# Mutating a minibinder against a putative pterin-4-alpha-carbinolamine dehydratase

The binder covered a surface formed by a helix, a neighbouring strand and nearby loops of a putative bacterial pterin-4-alpha-carbinolamine dehydratase. Aromatic side chains lay there among small, polar and charged ones.

Target sequence: MIKLSESEIKEKLNDIDGWEYHDNALHTTFEFNDFKDAFSVMTRIAFEAEAQQHHPDWSNVYNKLHISLSTHDAGGITENDFNLAKTIDTIIEGE

Starting binder, 63 residues: DPIINASQEEFKKIFLELIRQLTLAEQAEYEAKQREILATYDDEKEMRREGLRALVEIIRANR

Predicted complex (target, then binder):
Amino acid sequence: MIKLSESEIKEKLNDIDGWEYHDNALHTTFEFNDFKDAFSVMTRIAFEAEAQQHHPDWSNVYNKLHISLSTHDAGGITENDFNLAKTIDTIIEGE
Amino acid sequence: DPIINASQEEFKKIFLELIRQLTLAEQAEYEAKQREILATYDDEKEMRREGLRALVEIIRANR
């Protein structure tokens, strides 16, 4: 698993929508109509995270879901983080 | 069961940990059960509790 450089991260951010790079992680916040929608999306994300064997750090308050992606074993951001971010964007778009 | 009565902060961690234990078939089973839960309840705390209960039930039934 290879930690990406800052320039590689900035380039790969062009491949995903609505994500920011700060605090050594990729961050996004989604706002849904209600908790039911947030819970349903969290479930879909959890299934995909298991399929990829890469899991997000997240928090949910009612209709808001904040997601933070990093690779602890690499000490930073790897391609696995971007792969999961792309999958999350796809899940959100199919809402 | 203390897992079922988890606080909101504990929920995010426990939910992900339980989901990681499911096979693909169990994921499909849980998805159907979650649709029922979301159709039945409007209270966030109840939906979280019933969601965790369903996960525990599925895991225990298939182990």

Every verdict on binding here came from a prediction of the interface, and the structures too were computed rather than measured.

At the start, binder helix 1 laid Phe11, Phe15, Leu16 and Ile19 across target Phe39, Thr43, Ala46, Phe47 and Trp58. Helix 2 ran from target Phe47 to Lys36, and helix 3 covered target Phe35. All mutations were in the binder.

## Trial 1: Glu31Ile and Asp42Trp

Glu31Ile with Asp42Trp came out behind the starting design in the prediction. Glu31 had touched target Phe47, and Asp42 had formed a salt bridge with target Lys36. Tryptophan could not preserve that charge pair, but the variant was not placed reliably, and neither mutation could be singled out.

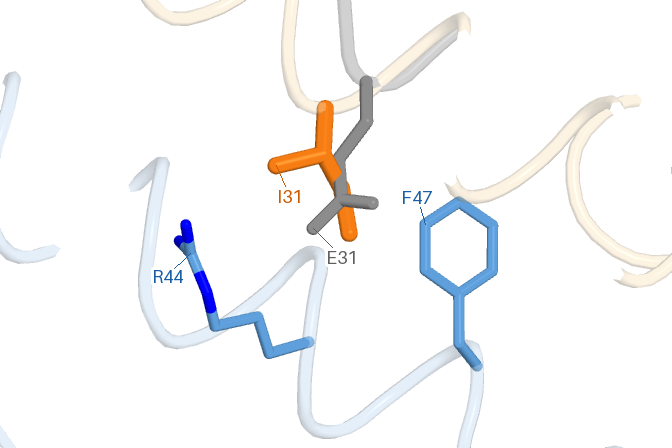
Glu31Ile is shown near target Arg44 and Phe47, with the old side chain gray, the new one orange and target residues blue. Dashes in these pictures mark polar contacts in a single prediction; the text goes by what most predictions agree on, which may be fewer bonds.

## Trial 2: Arg20His and Gly51Met

Predicted affinity fell with Arg20His and Gly51Met. Arg20 had paired with target Glu50 and leaned on target His55, while Gly51 had only grazed target Phe39. The new binding mode was uncertain, though a shorter, mostly neutral histidine would be a poor partner for glutamate.

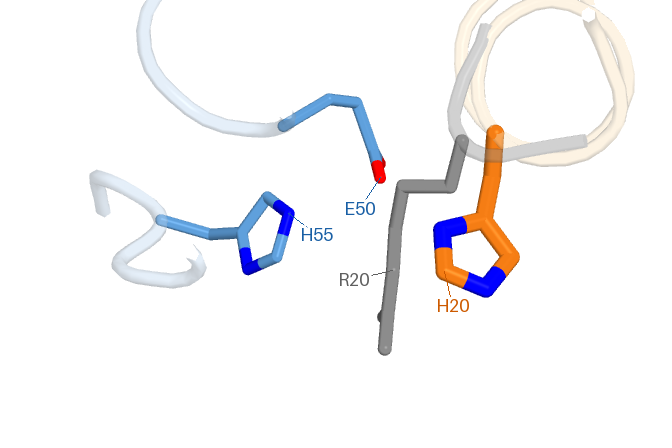
Arg20His is shown with target Glu50 and His55.

## Trial 3: Gln34Met and Met47Ser

Together, Gln34Met and Met47Ser were predicted to be strongly deleterious. Gln34 had hydrogen-bonded to target Thr43, and Met47 had covered target Phe35 and Lys36. No dependable structure emerged; serine may have left that patch bare while methionine gave up the hydrogen bond.

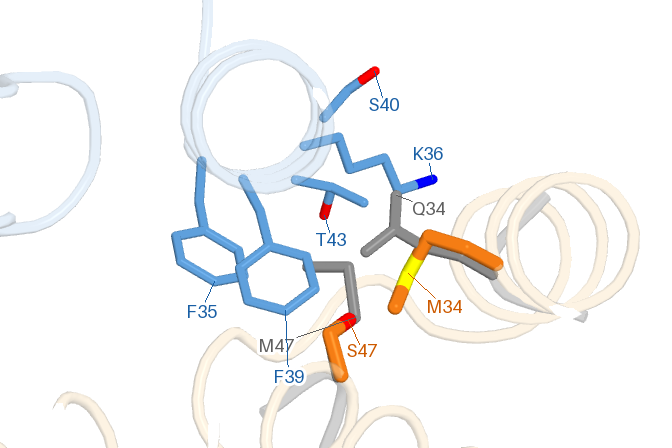
Gln34Met and Met47Ser are shown with target Phe35, Lys36, Phe39 and Thr43.

## Trial 4: Gln8Ser and Tyr30Phe

Gln8Ser plus Tyr30Phe was predicted to be neutral and was not kept. Ser8 lost glutamine's hydrogen bond to the backbone of target Asn60, while Phe30 met target Thr43 as tyrosine had. That bond and the tyrosine hydroxyl seemed dispensable, although new contacts, including binder Phe15 with target Met42, may have compensated.

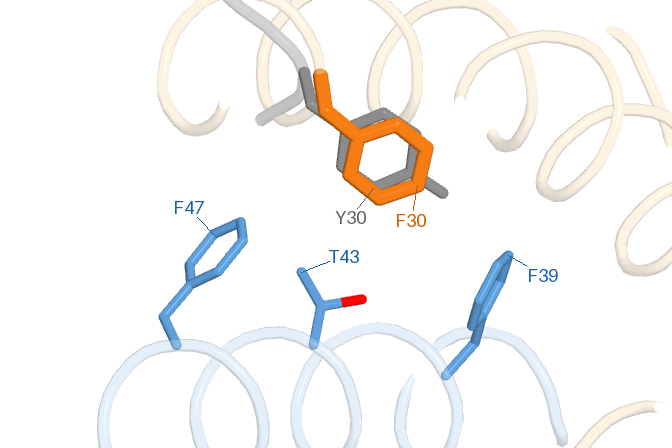
Tyr30Phe is shown with target Phe39, Thr43 and Phe47.

## Trial 5: Asp42Ser and Gly51Trp

With Asp42Ser and Gly51Trp, predicted affinity was far lower. Serine removed the charge facing target Lys36, and tryptophan put a large ring where glycine had sat near target Phe39. Crowding was plausible, but the model was too uncertain to show it.

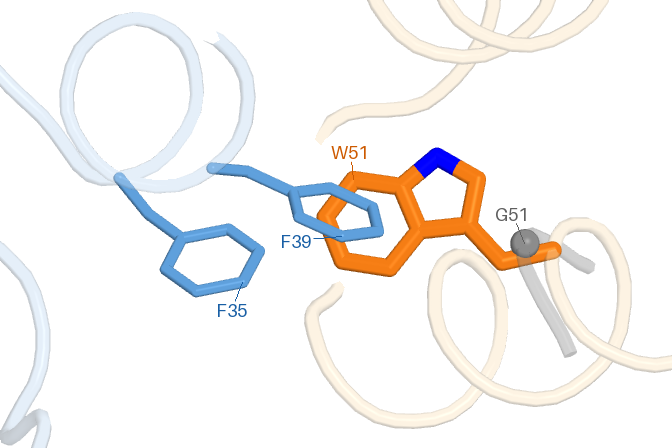
Gly51Trp is overlaid on the earlier design's pose beside target Phe35 and Phe39.

## Trial 6: Leu38Ile

Leu38Ile alone was predicted to be harmful. Isoleucine retained leucine's contact and backbone hydrogen bond with target Lys36, and also reached target Phe39. The contacts did not explain the loss; one possibility was that beta branching suited helix 2 less well.

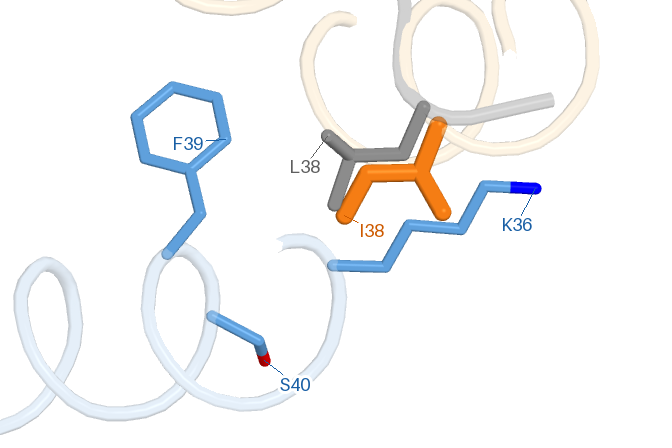
Leu38Ile is shown with target Lys36, Phe39 and Ser40.

## Trial 7: Ile19Tyr and Tyr41Trp

The Ile19Tyr and Tyr41Trp variant came out far behind in the prediction. Ile19 had fitted against target Ala46 and Phe47, whereas loop residue Tyr41 had only brushed target Lys36. Tyrosine may have been too large for position 19, but both side chains grew and their new contacts were unresolved.

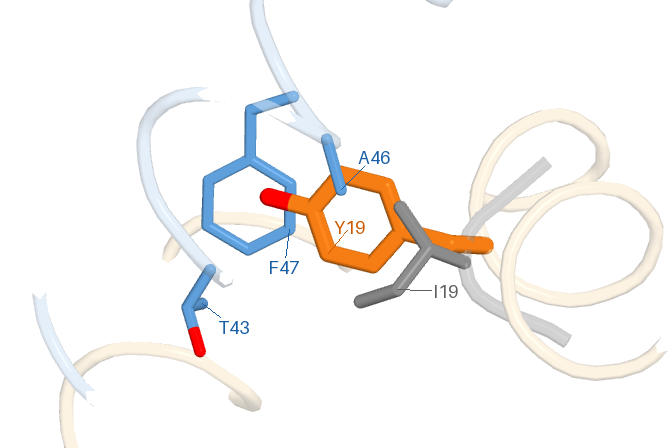
Ile19Tyr is overlaid on the earlier design's pose beside target Thr43, Ala46 and Phe47.

## Trial 8: Leu16Tyr and Gln27His

Leu16Tyr and Gln27His made predicted affinity fall sharply. Leu16 had rested against target Ala46 and Trp58, and Gln27 against target Phe47. Rigid rings perhaps fitted these spaces poorly, although no trustworthy arrangement was available to check.

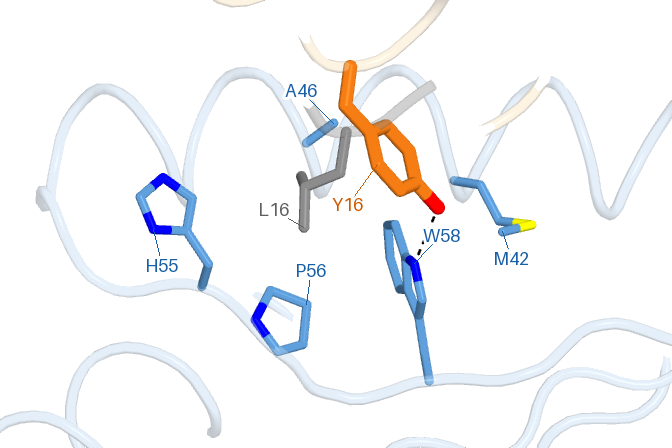
Leu16Tyr is shown with target Met42, Ala46, His55, Pro56 and Trp58.

## Trial 9: Gln27Met and Asp42Phe

Combining Gln27Met with Asp42Phe was predicted to be very harmful. Gln27 had bordered target Phe47, and Asp42 had paired with target Lys36. The binder's position became unclear. Methionine can suit an aromatic neighbour, so the missing salt bridge was a reasonable suspect, though it was not isolated.

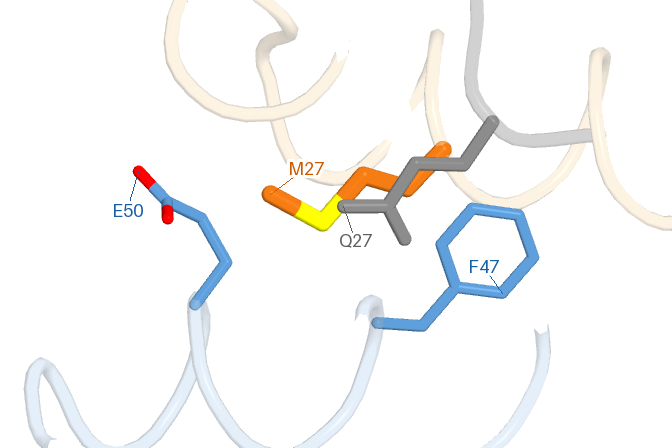
Gln27Met is shown with target Phe47 and Glu50.

## Trial 10: Met47Ile

On its own, Met47Ile was predicted to be harmless, with no clear gain. Isoleucine preserved methionine's contacts with target Phe35 and Lys36 and added target Phe39, suggesting that either hydrophobic side chain could cover this patch. The starting sequence remained the best design so far.

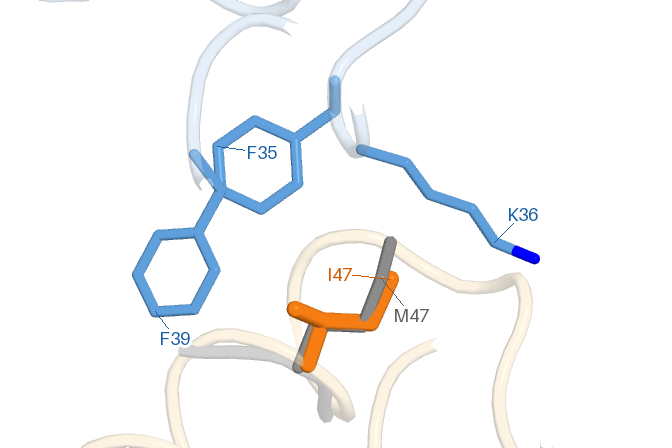
Met47Ile is shown with target Phe35, Lys36 and Phe39.

## Trial 11: Leu38Gln and Asp42Trp

Predicted affinity fell steeply with Leu38Gln and Asp42Trp. Both original residues had held target Lys36, leucine through packing and a backbone hydrogen bond, aspartate through charge. The variant could not be positioned with confidence, but may have weakened both holds at once.

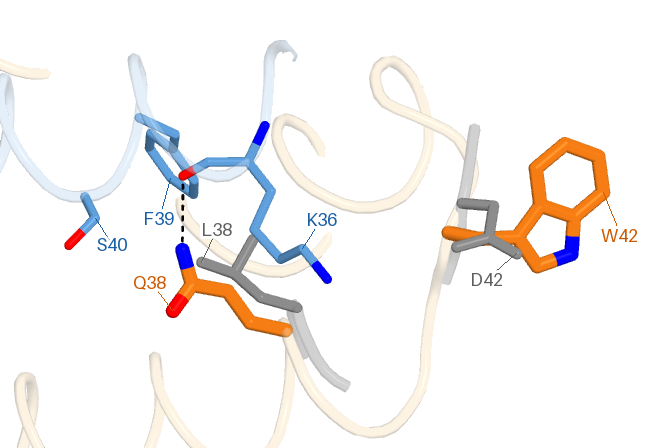
Leu38Gln and Asp42Trp are shown with target Lys36, Phe39 and Ser40.

## Trial 12: Glu31Gln and Glu44Tyr

Glu31Gln with Glu44Tyr was predicted to be highly deleterious. Glu31 had lain against target Phe47, and Glu44 against target Phe35 and Tyr62. Neither had formed a salt bridge with the target, and without a reliable new structure the loss went unexplained.

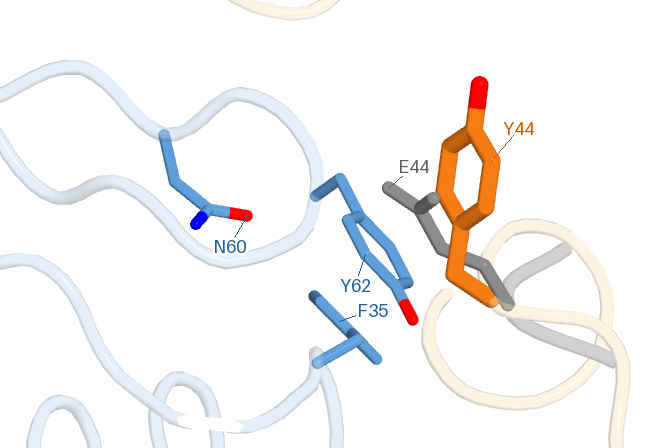
Glu44Tyr is shown with target Phe35, Asn60 and Tyr62.

## Trial 13: Gln34Leu and Met47Ile

Predicted affinity rose with Gln34Leu and Met47Ile, making this the best design so far. Leu34 gave up the hydrogen bond to target Thr43 but packed against both that residue and target Phe39. Ile47 again met target Phe35, Lys36 and Phe39. Elsewhere, binder Arg48 gained a hydrogen bond to target Asn60 as binder Gln8 lost its own, and binder Leu16 left target Ala46.

Because Met47Ile alone had been neutral, the gain pointed to Leu34, at least alongside Ile47. Nonpolar cover over the target's phenylalanine ring and threonine methyl group was probably worth more than the polar bond. Both mutations were carried forward.

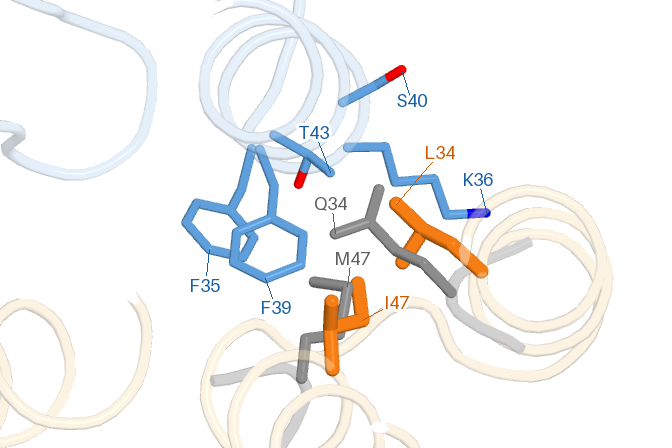
Gln34Leu and Met47Ile are shown with target Phe35, Lys36, Phe39 and Thr43.

## Trial 14: Ile19Ser and Arg48Gln

Ile19Ser with Arg48Gln came out far behind the best design so far in the prediction. Ile19 had covered target Ala46 and Phe47, while Arg48 had touched target Phe35 and bonded to target Asn60. The complex was poorly defined, but shortening both side chains probably cost packing, and serine offered little to a nonpolar patch.

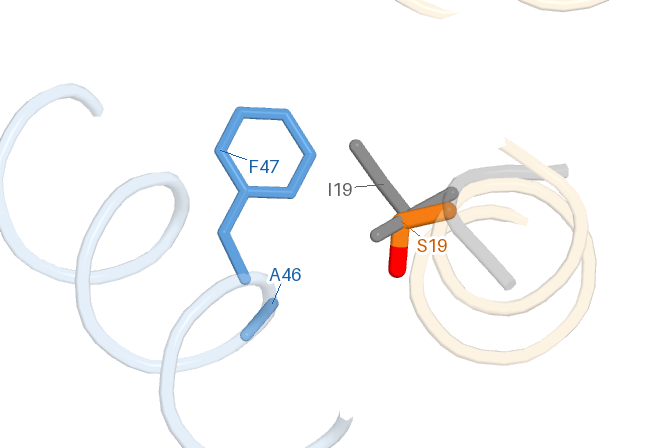
Ile19Ser is shown with target Ala46 and Phe47.

## Trial 15: Ile19Val

With Ile19Val alone, predicted affinity was lower, and the variant was set aside. Valine touched target Ala46 and Phe47 just as isoleucine had, so the contacts gave no explanation. Having one carbon fewer, it may have filled the space less snugly.

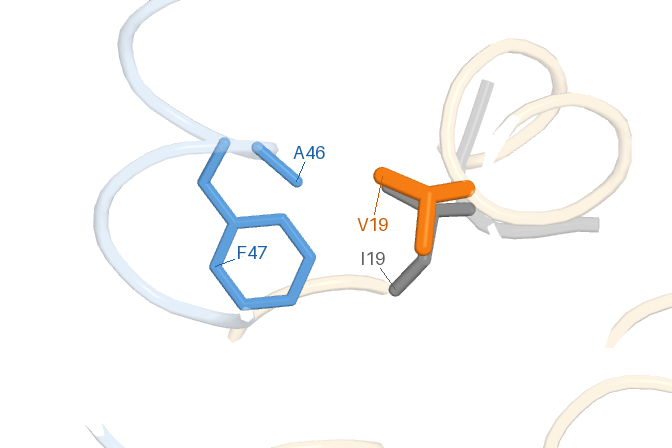
Ile19Val is shown with target Ala46 and Phe47.

## Trial 16: Leu16Met and Ile19Val

Leu16Met together with Ile19Val was predicted to be beneficial, and both were carried forward. Leu16 had touched only target Trp58, whereas Met16 also reached target Ala46. Val19 still met target Ala46 and Phe47. Binder Lys12 gained a salt bridge with target Asp57 and binder Tyr30 reached target Phe47, while binder Arg20 lost contact with target His55.

Since valine alone had come out behind, methionine made the difference in this background. Its long, flexible chain may have taken up room left beside target Ala46. Leu16Met was not tried alone, so whether it needed the valine remained open.

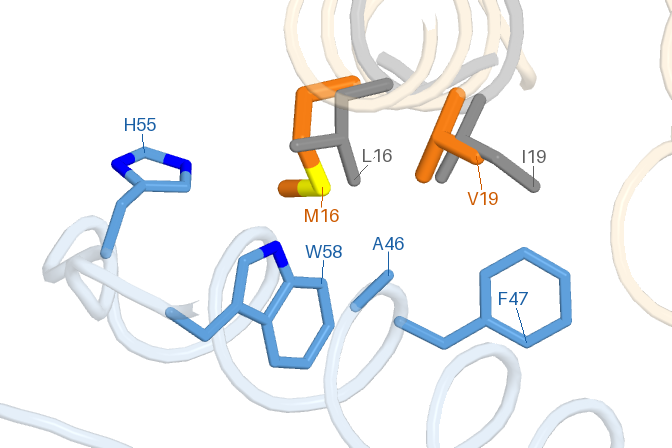
Leu16Met and Ile19Val are shown with target Ala46, Phe47, His55 and Trp58.

## Trial 17: Lys12Ala

With Lys12Ala, predicted affinity was far higher, and the mutation was kept. Lys12 had formed a salt bridge with target Asp57, rested on target Trp58 and bonded to that residue's backbone. Ala12 lost the salt bridge, but lay against target Trp58 and Ser59 and made a backbone hydrogen bond to the tryptophan.

Binder Phe11 and Phe15 both gained contact with target Met42, and Phe11 also reached target Phe35. Meanwhile, binder Leu22 and Tyr30 left target Phe47, and binder Arg48 lost its bond to target Asn60. The small side chain probably let helix 1 settle closer to the target strand, outweighing the lost contacts.

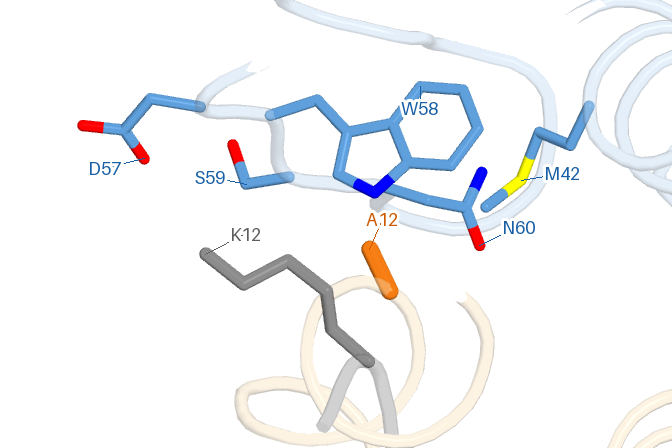
Lys12Ala is shown with target Met42, Asp57, Trp58, Ser59 and Asn60.

## The final design: Lys12Ala, Leu16Met, Ile19Val, Gln34Leu and Met47Ile

The design from trial 17 was the best overall. It came out far ahead of the start in the prediction, with a confidently modelled interface.

Final sequence: DPIINASQEEFAKIFMELVRQLTLAEQAEYEAKLREILATYDDEKEIRREGLRALVEIIRANR

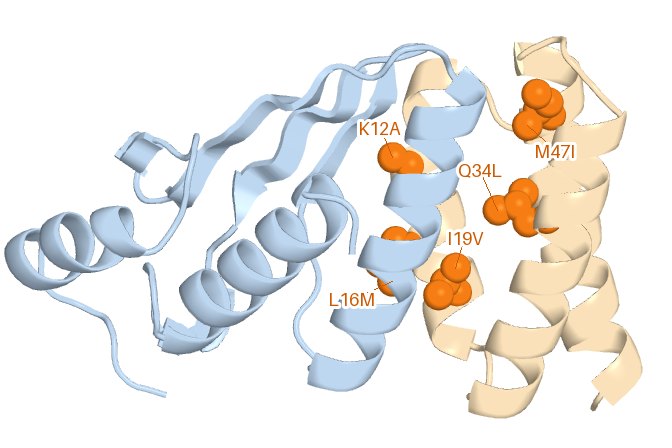
The final complex is shown with the target pale blue, the binder pale orange and side chains that differ from the start as orange spheres.

## What the predictions favored

The predictions favored a closely fitted hydrophobic centre. On binder helix 1, Phe11 and Phe15 covered target Phe39 and Met42, and position 12 suited a small residue against target Trp58 and Ser59. Flexible Met16 lay among target Ala46, Ala49, His55, Pro56 and Trp58. Position 19 suited a branched aliphatic residue against target Ala46 and Phe47, with valine coming out ahead only alongside Met16. From the other helices, aliphatic Leu34 and Ile47 closed around target Phe39.

At the rim, the favored design retained binder Leu38 and Asp42 against target Lys36, and binder Arg20 against target Glu50. Every variant replacing Asp42 or Arg20 had lower predicted affinity, although each carried a second mutation.

The predictions argued against isoleucine at binder position 38. On the weaker evidence of paired mutations, they also argued against large aromatic residues at positions 16, 19, 42, 44 and 51, and against serine in place of the hydrophobic side chains at 19 and 47.